The target was the divalent-cation tolerance protein CutA.

Target sequence: MTVQDLVVVYATFPDKDLAREVGRAAVEARLAACVNILPMAFSIYAWEGEVHDADETVAIFKTRTVQVDALMAEIIRLHPYDVPGMVALPVVAAPENYADWIRFETGAPFPPPPPVEEPPED

Starting minibinder sequence: QLSLAEQEEEFNRLFTFEEFERRVRERYPDADEAAILRFFEMAREQALAGLADQDYTEARLRAYAEYVYRAMLRMLPKYVNPRQ

Co-folded model of the target and the binder:
Amino acid sequence: MTVQDLVVVYATFPDKDLAREVGRAAVEARLAACVNILPMAFSIYAWEGEVHDADETVAIFKTRTVQVDALMAEIIRLHPYDVPGMVALPVVAAPENYADWIRFETGAPFPPPPPVEEPPED
Amino acid sequence: QLSLAEQEEEFNRLFTFEEFERRVRERYPDADEAAILRFFEMAREQALAGLADQDYTEARLRAYAEYVYRAMLRMLPKYVNPRQ
Repeated sequence: MTVQDLVVVYATFPDKDLAREVGRAAVEARLAACVNILPMAFSIYAWEGEVHDADETVAIFKTRTVQVDALMAEIIRLHPYDVPGMVALPVVAAPENYADWIRFETGAPFPPPPPVEEPPED
Repeated sequence: QLSLAEQEEEFNRLFTFEEFERRVRERYPDADEAAILRFFEMAREQALAGLADQDYTEARLRAYAEYVYRAMLRMLPKYVNPRQ
């Protein structure tokens, strides 16, 4: 079974309390099956021609590709920055039951079963 | 052939809380009933959504219900031990 329908959204936040608030909202809305929050990341980035650093929090959301636009919109809605740092990354592999869990928790319809062979019906 | 409403009614007859709970408790006898019910209701909603674009015979609906039971049971370890 492929996992092309699965993605990870990697997002940074100014602090862990905001990341937890946004993460909880996303999971409650079933926009993501889960979020992993890494409370301390040391970010080094270019801005206005200079190199800056900051302490940030990383949140890693696991979801389906079809949910990415809605998830990113929710993160943007709740984020203090005009341009939050985030990207969607493809999932290349996952255990089957874990992939199914992500699909189920984000509301995916069950796929149709294969056709049932005709006889015996009568 | 069954209408969509008839397909949904037949699926609900085949995919029941009582049978789902029985199968869950074969593996996890002490599972919380409220959690099993929530899991069942989510599965039913998403299974019914799977019917929206399909034309199911009665035989195919029986196979579909069995597939949904098995898929949900395959995910049970995640719900019993929900480590991320």

All structures here were predicted and all effects were scored from those predictions, with no experiment to confirm either.

## Round 1: positions 54 and 68

Changing the binder's Q to L at position 54 and V to T at position 68 gave a predicted loss, and the parent sequence was kept. Q54, in a loop, had only grazed target P112, whereas V68, in helix 4, had rested against target F110. The variant could not be placed with confidence. A hydroxyl beside that aromatic ring may have been unfavorable, but the mutations were not tested apart.

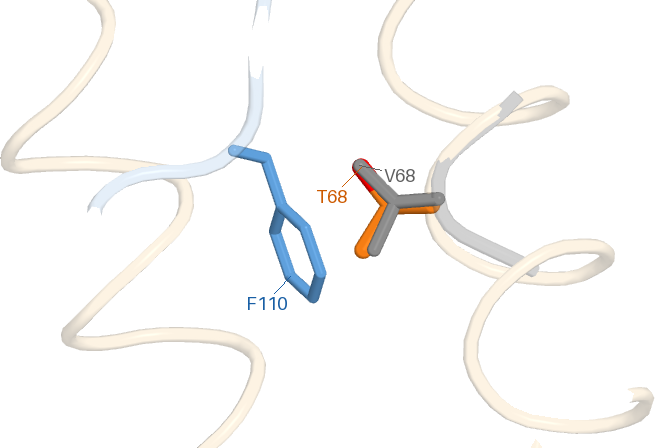
V to T at binder position 68 near target F110, with the old side chain gray, the new one orange and target residues blue. These views use one predicted model apiece and draw its polar contacts as dashes; the text counts only contacts that most of the models share.

## Round 2: position 74

R to V at position 74 left the score about level and was not adopted. This helix 4 arginine had formed a salt bridge with target D100. Valine leaned on target N97 instead, and binder M75 lost touch with D100. The salt bridge therefore appeared dispensable.

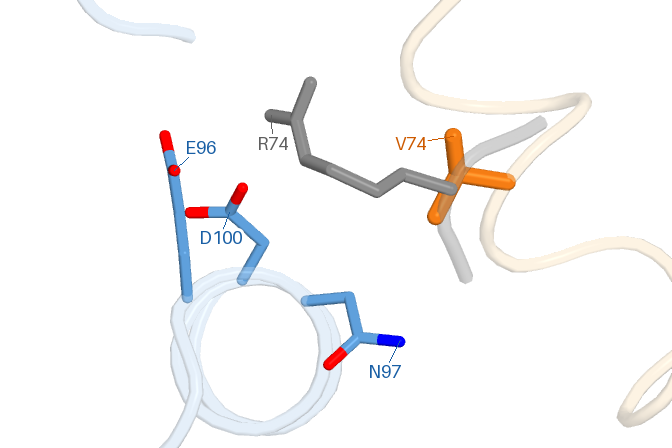
R to V at binder position 74, with target E96, N97 and D100.

## Round 3: positions 59 and 78

A to V at position 59 and K to Y at position 78, both in helix 4, were predicted to leave binding much the same, so the parent sequence stayed. Position 59 lost a faint contact with target V116. K78 had lain against target Y98 and W101, and tyrosine added N97.

Elsewhere, binder A43 and A47 met target F110 and binder R74 paired with target E96, while binder Q46 and A49 lost some of their hold on the target's A108 to F110 stretch. These shifts may have cancelled out.

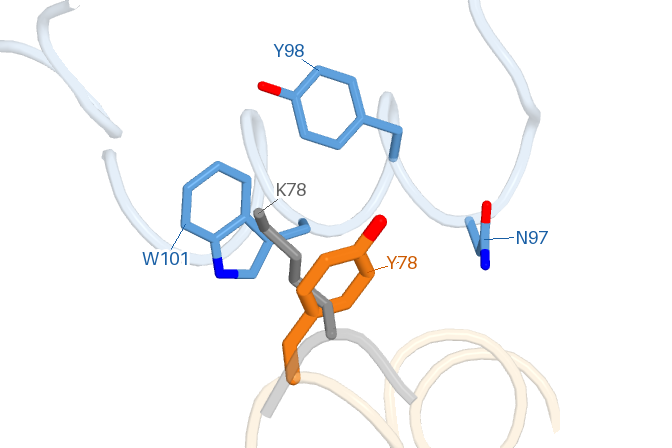
K to Y at binder position 78, with target N97, Y98 and W101.

## Round 4: positions 50 and 60

With G to I at position 50 and R to Y at position 60, the binder was predicted to bind more weakly, and both mutations were dropped. G50, in helix 3, had skirted target P109 and F110. R60, in helix 4, had hydrogen-bonded to the backbone of target P113 and touched V116. No reliable arrangement emerged for the variant. Either bulky replacement might have crowded the target's proline-rich loop.

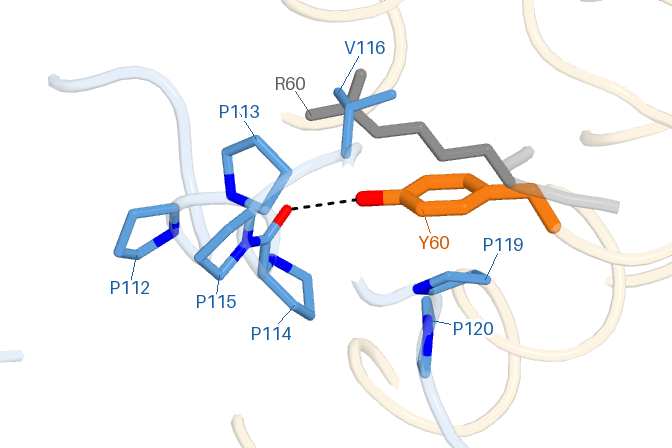
R to Y at binder position 60, with target P112 to V116, P119 and P120.

## Round 5: positions 42 and 60

M to Q at position 42 and R to A at position 60 produced a predicted gain and formed the new parent sequence. In helix 3, glutamine preserved methionine's contact with target F104. Alanine gave up the hydrogen bond to target P113 and the contact with V116, merely brushing P113. The contacts did not explain the gain, and neither mutation could be credited alone.

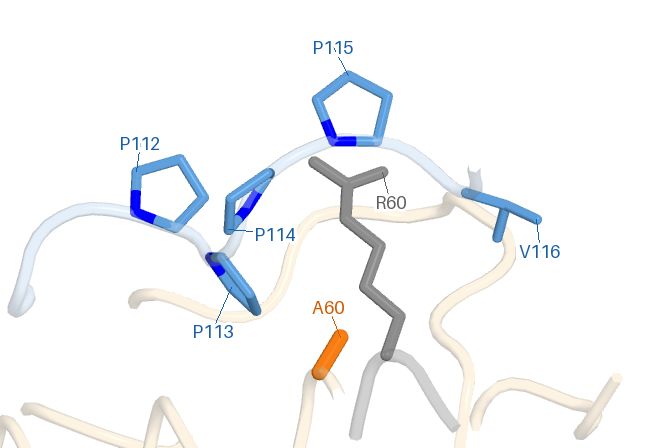
R to A at binder position 60, with target P112 to V116.

## Round 6: positions 55 and 64

D to Y at position 55 together with Y to L at position 64 was inferior by the score and was set aside. Loop residue 55 lost its marginal contact with target P115 and V116. Y64, in helix 4, had lain against target F110 and P113 and hydrogen-bonded to the F110 backbone, whereas leucine scarcely reached P111. Binder A47 gained contact with target F110, but losing tyrosine's ring and hydroxyl probably mattered more.

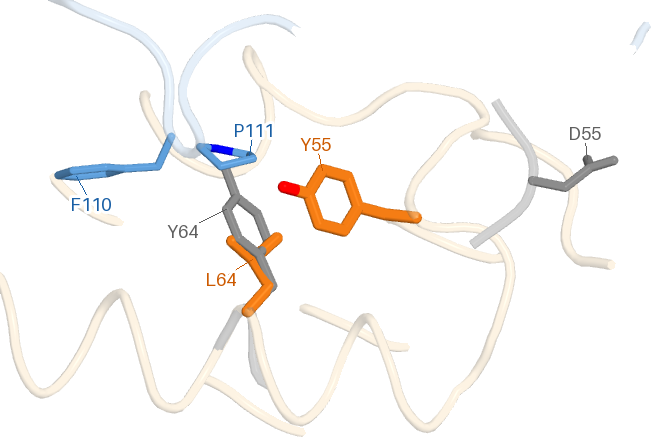
Y to L at binder position 64 and D to Y at position 55, with target F110 and P111 and the old binder overlaid on the new pose.

## Round 7: positions 42 and 79

A large predicted loss followed Q to W at position 42 and Y to L at position 79, leaving the parent sequence in place. Q42 had touched target F104. Y79, in helix 4, had both nestled against and hydrogen-bonded to target W101 and E105. The variant's placement was uncertain. Leucine could not supply those bonds and tryptophan may have been too large, so either could have been responsible.

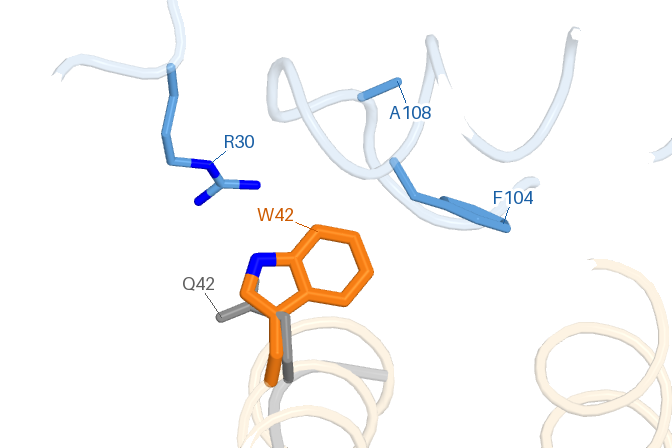
Q to W at binder position 42, with target R30, F104 and A108.

## Round 8: position 72

M to I at position 72 was expected neither to help nor to hurt, and methionine was retained. Both side chains reached from helix 4 to target F104 and F110. These rings seemed to accept a flexible or a branched hydrocarbon-rich partner about equally.

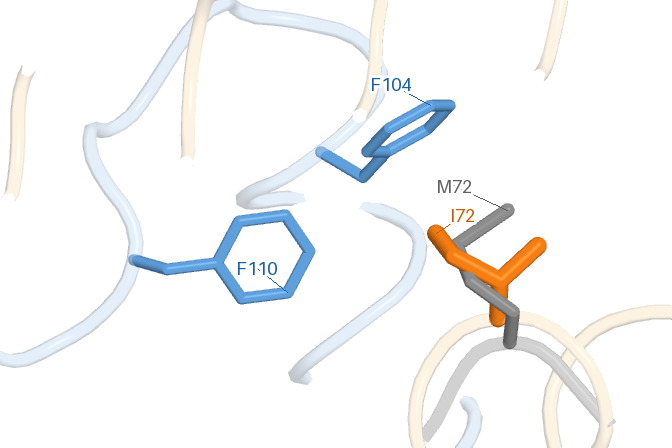
M to I at binder position 72, with target F104 and F110.

## Round 9: position 43

A to Y at position 43 was expected to hurt badly and was discarded. The helix 3 alanine had been in light contact with target F104 and F110, and with tyrosine the complex could not be modelled confidently. The light contact probably marked a narrow gap, with no room for another ring.

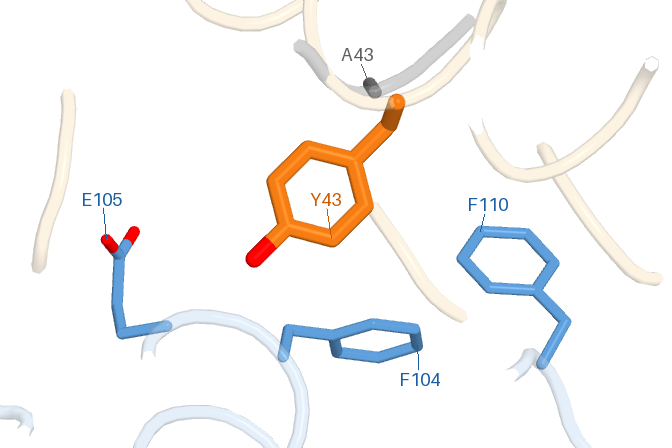
A to Y at binder position 43, with target F104, E105 and F110.

## Round 10: position 78

After K to F at position 78, the binder was predicted to bind more tightly, and it became the parent sequence. In this background lysine had touched only target W101. Phenylalanine spread across N97, Y98 and W101, although binder M72 lost contact with target F104 and F110.

A flat, nonpolar ring plausibly suited this aromatic patch. Tyrosine had reached the same residues in round 3 without a gain, but its hydroxyl, its companion mutation or the different parent sequence could have accounted for that.

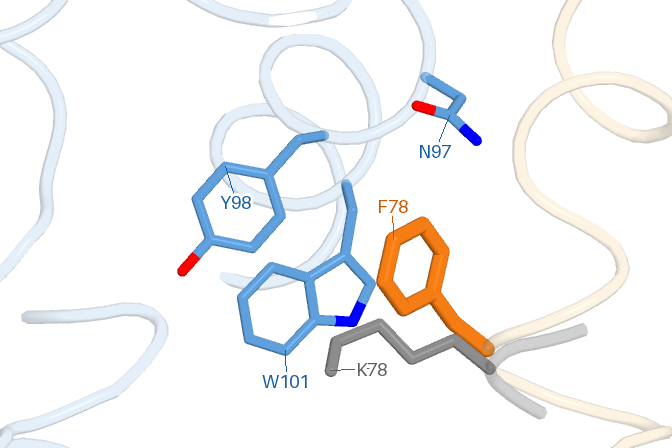
K to F at binder position 78, with target N97, Y98 and W101.

## Round 11: positions 36 and 74

The pairing of I to L at position 36 and R to G at position 74 was superior by the score and was carried forward. Position 36, in helix 3, had no consistent target contact before or after. R74 had touched target E96 and N97 and formed salt bridges with E96 and D100. Glycine kept only the backbone hydrogen bond to N97.

As in round 2, the charge appeared unnecessary. Lost contacts offered no explanation for a gain, however, and the contribution of each mutation remained unknown.

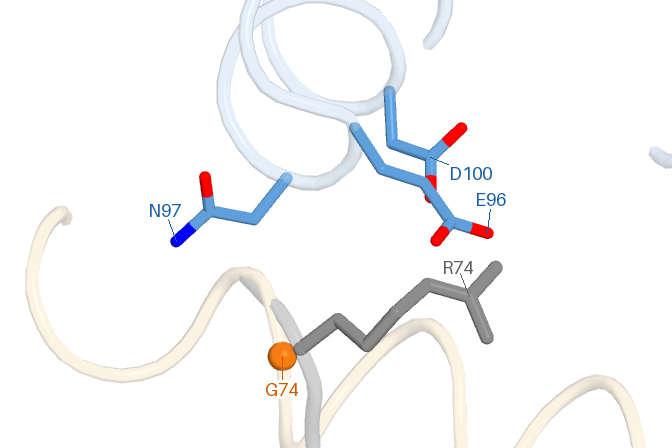
R to G at binder position 74, with target E96, N97 and D100.

## Round 12: positions 24 and 75

V to A at position 24 and M to I at position 75 amounted to a predicted loss and were not kept. Position 24, in helix 2, made no lasting target contact in either form. In helix 4, isoleucine retained methionine's contacts with target D100, W101 and F104 and added N97. Binder A71 also met target F110, but binder G74 lost its hydrogen bond to N97. Branching at position 75 may have shifted the helices, or the smaller residue 24 may have loosened the binder's fold.

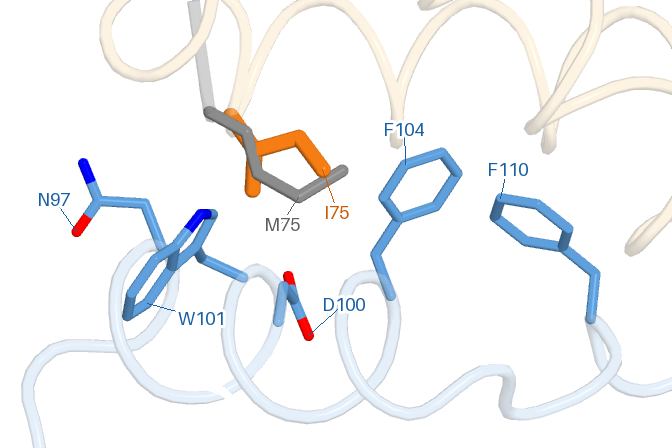
M to I at binder position 75, with target N97, D100, W101, F104 and F110.

## Round 13: positions 60 and 64

The variant with A to L at position 60 and Y to R at position 64 was predicted to bind more weakly, so the parent sequence stood. Leucine, like alanine, only skimmed target P113. R64 kept tyrosine's contacts with target F110 and P113 and its bond to the F110 backbone. It added a bond to the P111 backbone but lost touch with P112. A ring may have fitted the prolines better than a flexible, charged chain, though L60 could also have contributed.

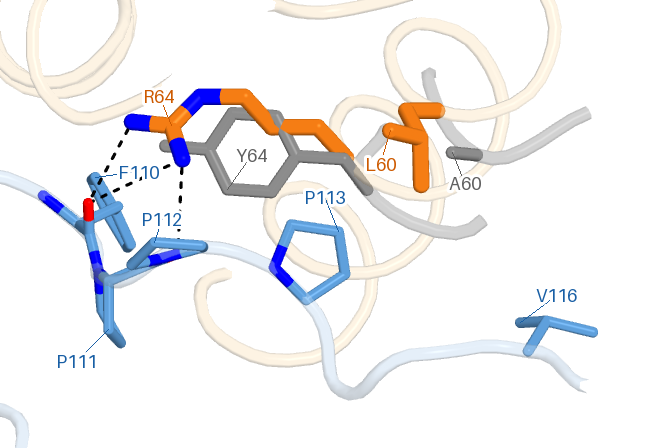
Y to R at binder position 64 and A to L at position 60, with target F110 to P113 and V116.

## Round 14: position 46

Q to W at position 46 was far inferior by the score and was rejected. From helix 3, glutamine had hydrogen-bonded to target R30 and to the backbones of F104 and A108, while its own backbone bonded to that of F110. Tryptophan still touched F104, G107 and F110 but made none of these bonds, and binder A49 parted from target P109.

New contacts from binder L51, Q54 and Y64 to target P113, P115 and P111, respectively, did not compensate. The site evidently favored a compact amide able both to donate and to accept hydrogen bonds.

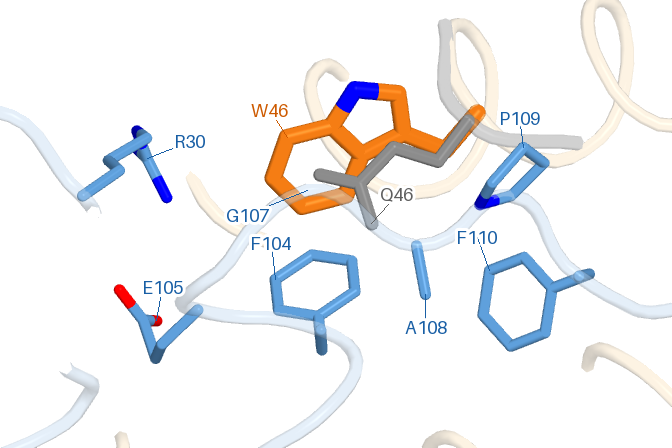
Q to W at binder position 46, with target R30, F104, E105 and G107 to F110.

## Round 15: position 78

F to A at position 78 was expected to hurt, and phenylalanine stayed. The ring had covered target N97, Y98 and W101, whereas the methyl group hardly reached W101. Together with round 10, this suggested that the patch rewarded a broad nonpolar surface, and that simply removing lysine's charge was not the whole benefit.

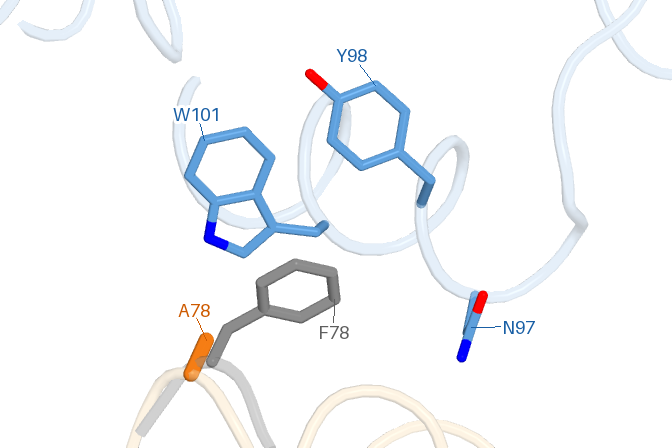
F to A at binder position 78, with target N97, Y98 and W101.

## Round 16: position 60

A predicted loss came with A to T at position 60, which was not retained. Alanine had grazed target P113 and V116, while threonine had no regular partner. Binder Q54 and A71 gained contacts with target P112 and F110, respectively, so the contacts gave no clear cause. Threonine's lower helix propensity was one possibility, and every variant tried here was consistent with a preference for alanine.

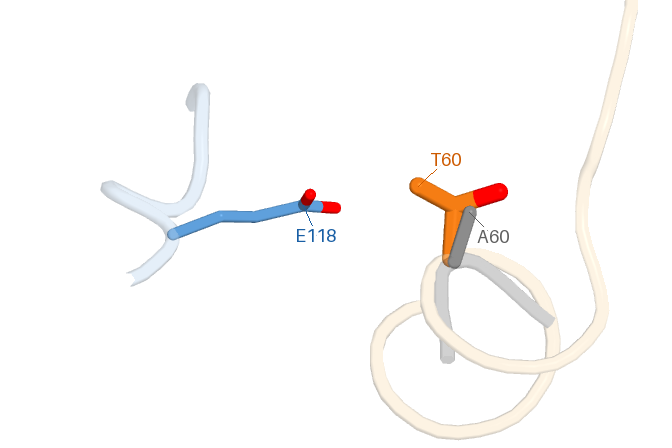
A to T at binder position 60, with target E118 and the old binder overlaid on the new pose.

## Round 17: positions 55 and 67

D to G at position 55 and Y to F at position 67 made no appreciable difference to the score, and the parent sequence was unchanged. Neither loop residue at position 55 engaged the target consistently. In helix 4, phenylalanine rested on target P111 as tyrosine had, suggesting that the hydroxyl added little.

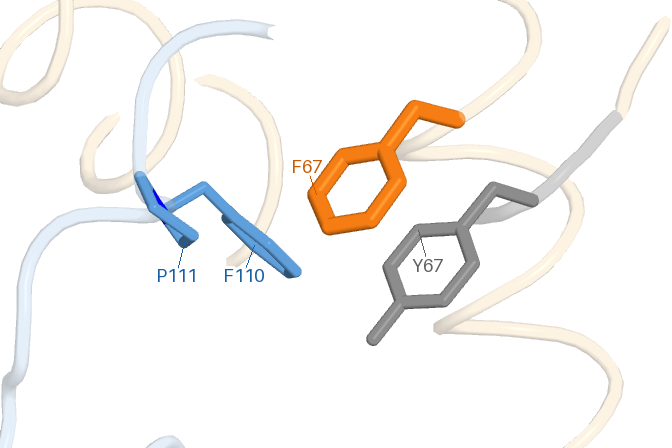
Y to F at binder position 67, with target F110 and P111.

## Round 18: positions 42 and 47

Q to M at position 42 with A to S at position 47 was predicted to weaken binding and was not adopted. Q42 had touched target R30 and F104, but methionine met only F104. In helix 3, serine stayed on the fringe of target F110, as alanine had. Binder Y64 lost its bond to the F110 backbone and its contact with P112, and binder F78 lost target N97. Glutamine may have suited the spot beside R30 better, although the serine could equally have disturbed the fit.

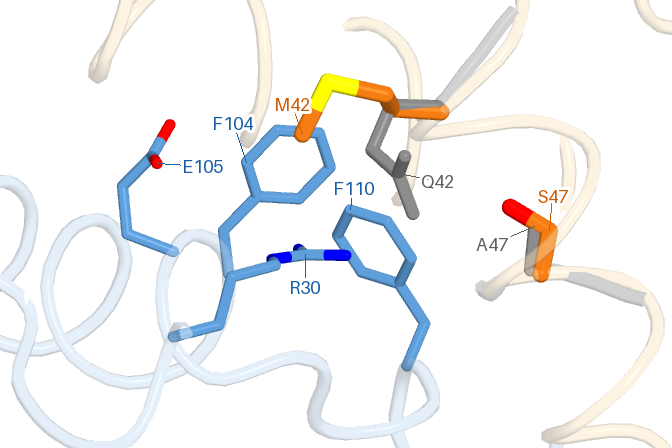
Q to M at binder position 42 and A to S at position 47, with target R30, F104, E105 and F110.

## The final design

The best design was the parent sequence from round 11, which carried L36, Q42, A60, G74 and F78. It was far superior to the start by the score, and its interface was predicted with confidence.

Final sequence: QLSLAEQEEEFNRLFTFEEFERRVRERYPDADEAALLRFFEQAREQALAGLADQDYTEAALRAYAEYVYRAMLGMLPFYVNPRQ

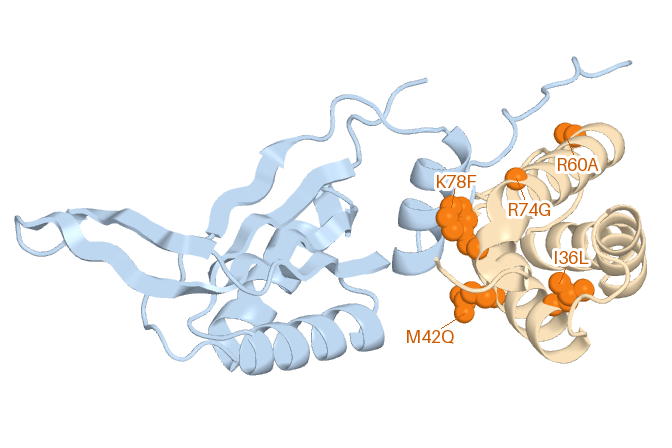
The final complex, with the target pale blue, the binder pale orange and the side chains that differ from the start as orange spheres.

The predictions favored a binder that covered the aromatic face of the target's helix and hydrogen-bonded to the loop beyond it. Along the helix, binder F78 supplied a nonpolar ring for target Y98 and W101, M75 an unbranched chain across W101 and F104, and Y79 a ring with a hydroxyl for E105. Binder F39, Q42 and a small A43 flanked target F104, and Q46 provided the amide linking R30 with the F104 and A108 backbones. Along the loop, the favored partners were a nonpolar V68 for target F110, Y64 for the F110 backbone and nearby prolines, and an aromatic residue at position 67 for P111.

The clearest changes to avoid, by these predictions, were a bulky ring at binder position 43 or 46, alanine at 78 and threonine at 60. Replacing Q42, Y64, V68, M75 or Y79 also looked risky, although that evidence came only from paired mutations. Salt bridges from position 74 to target E96 and D100 appeared unnecessary.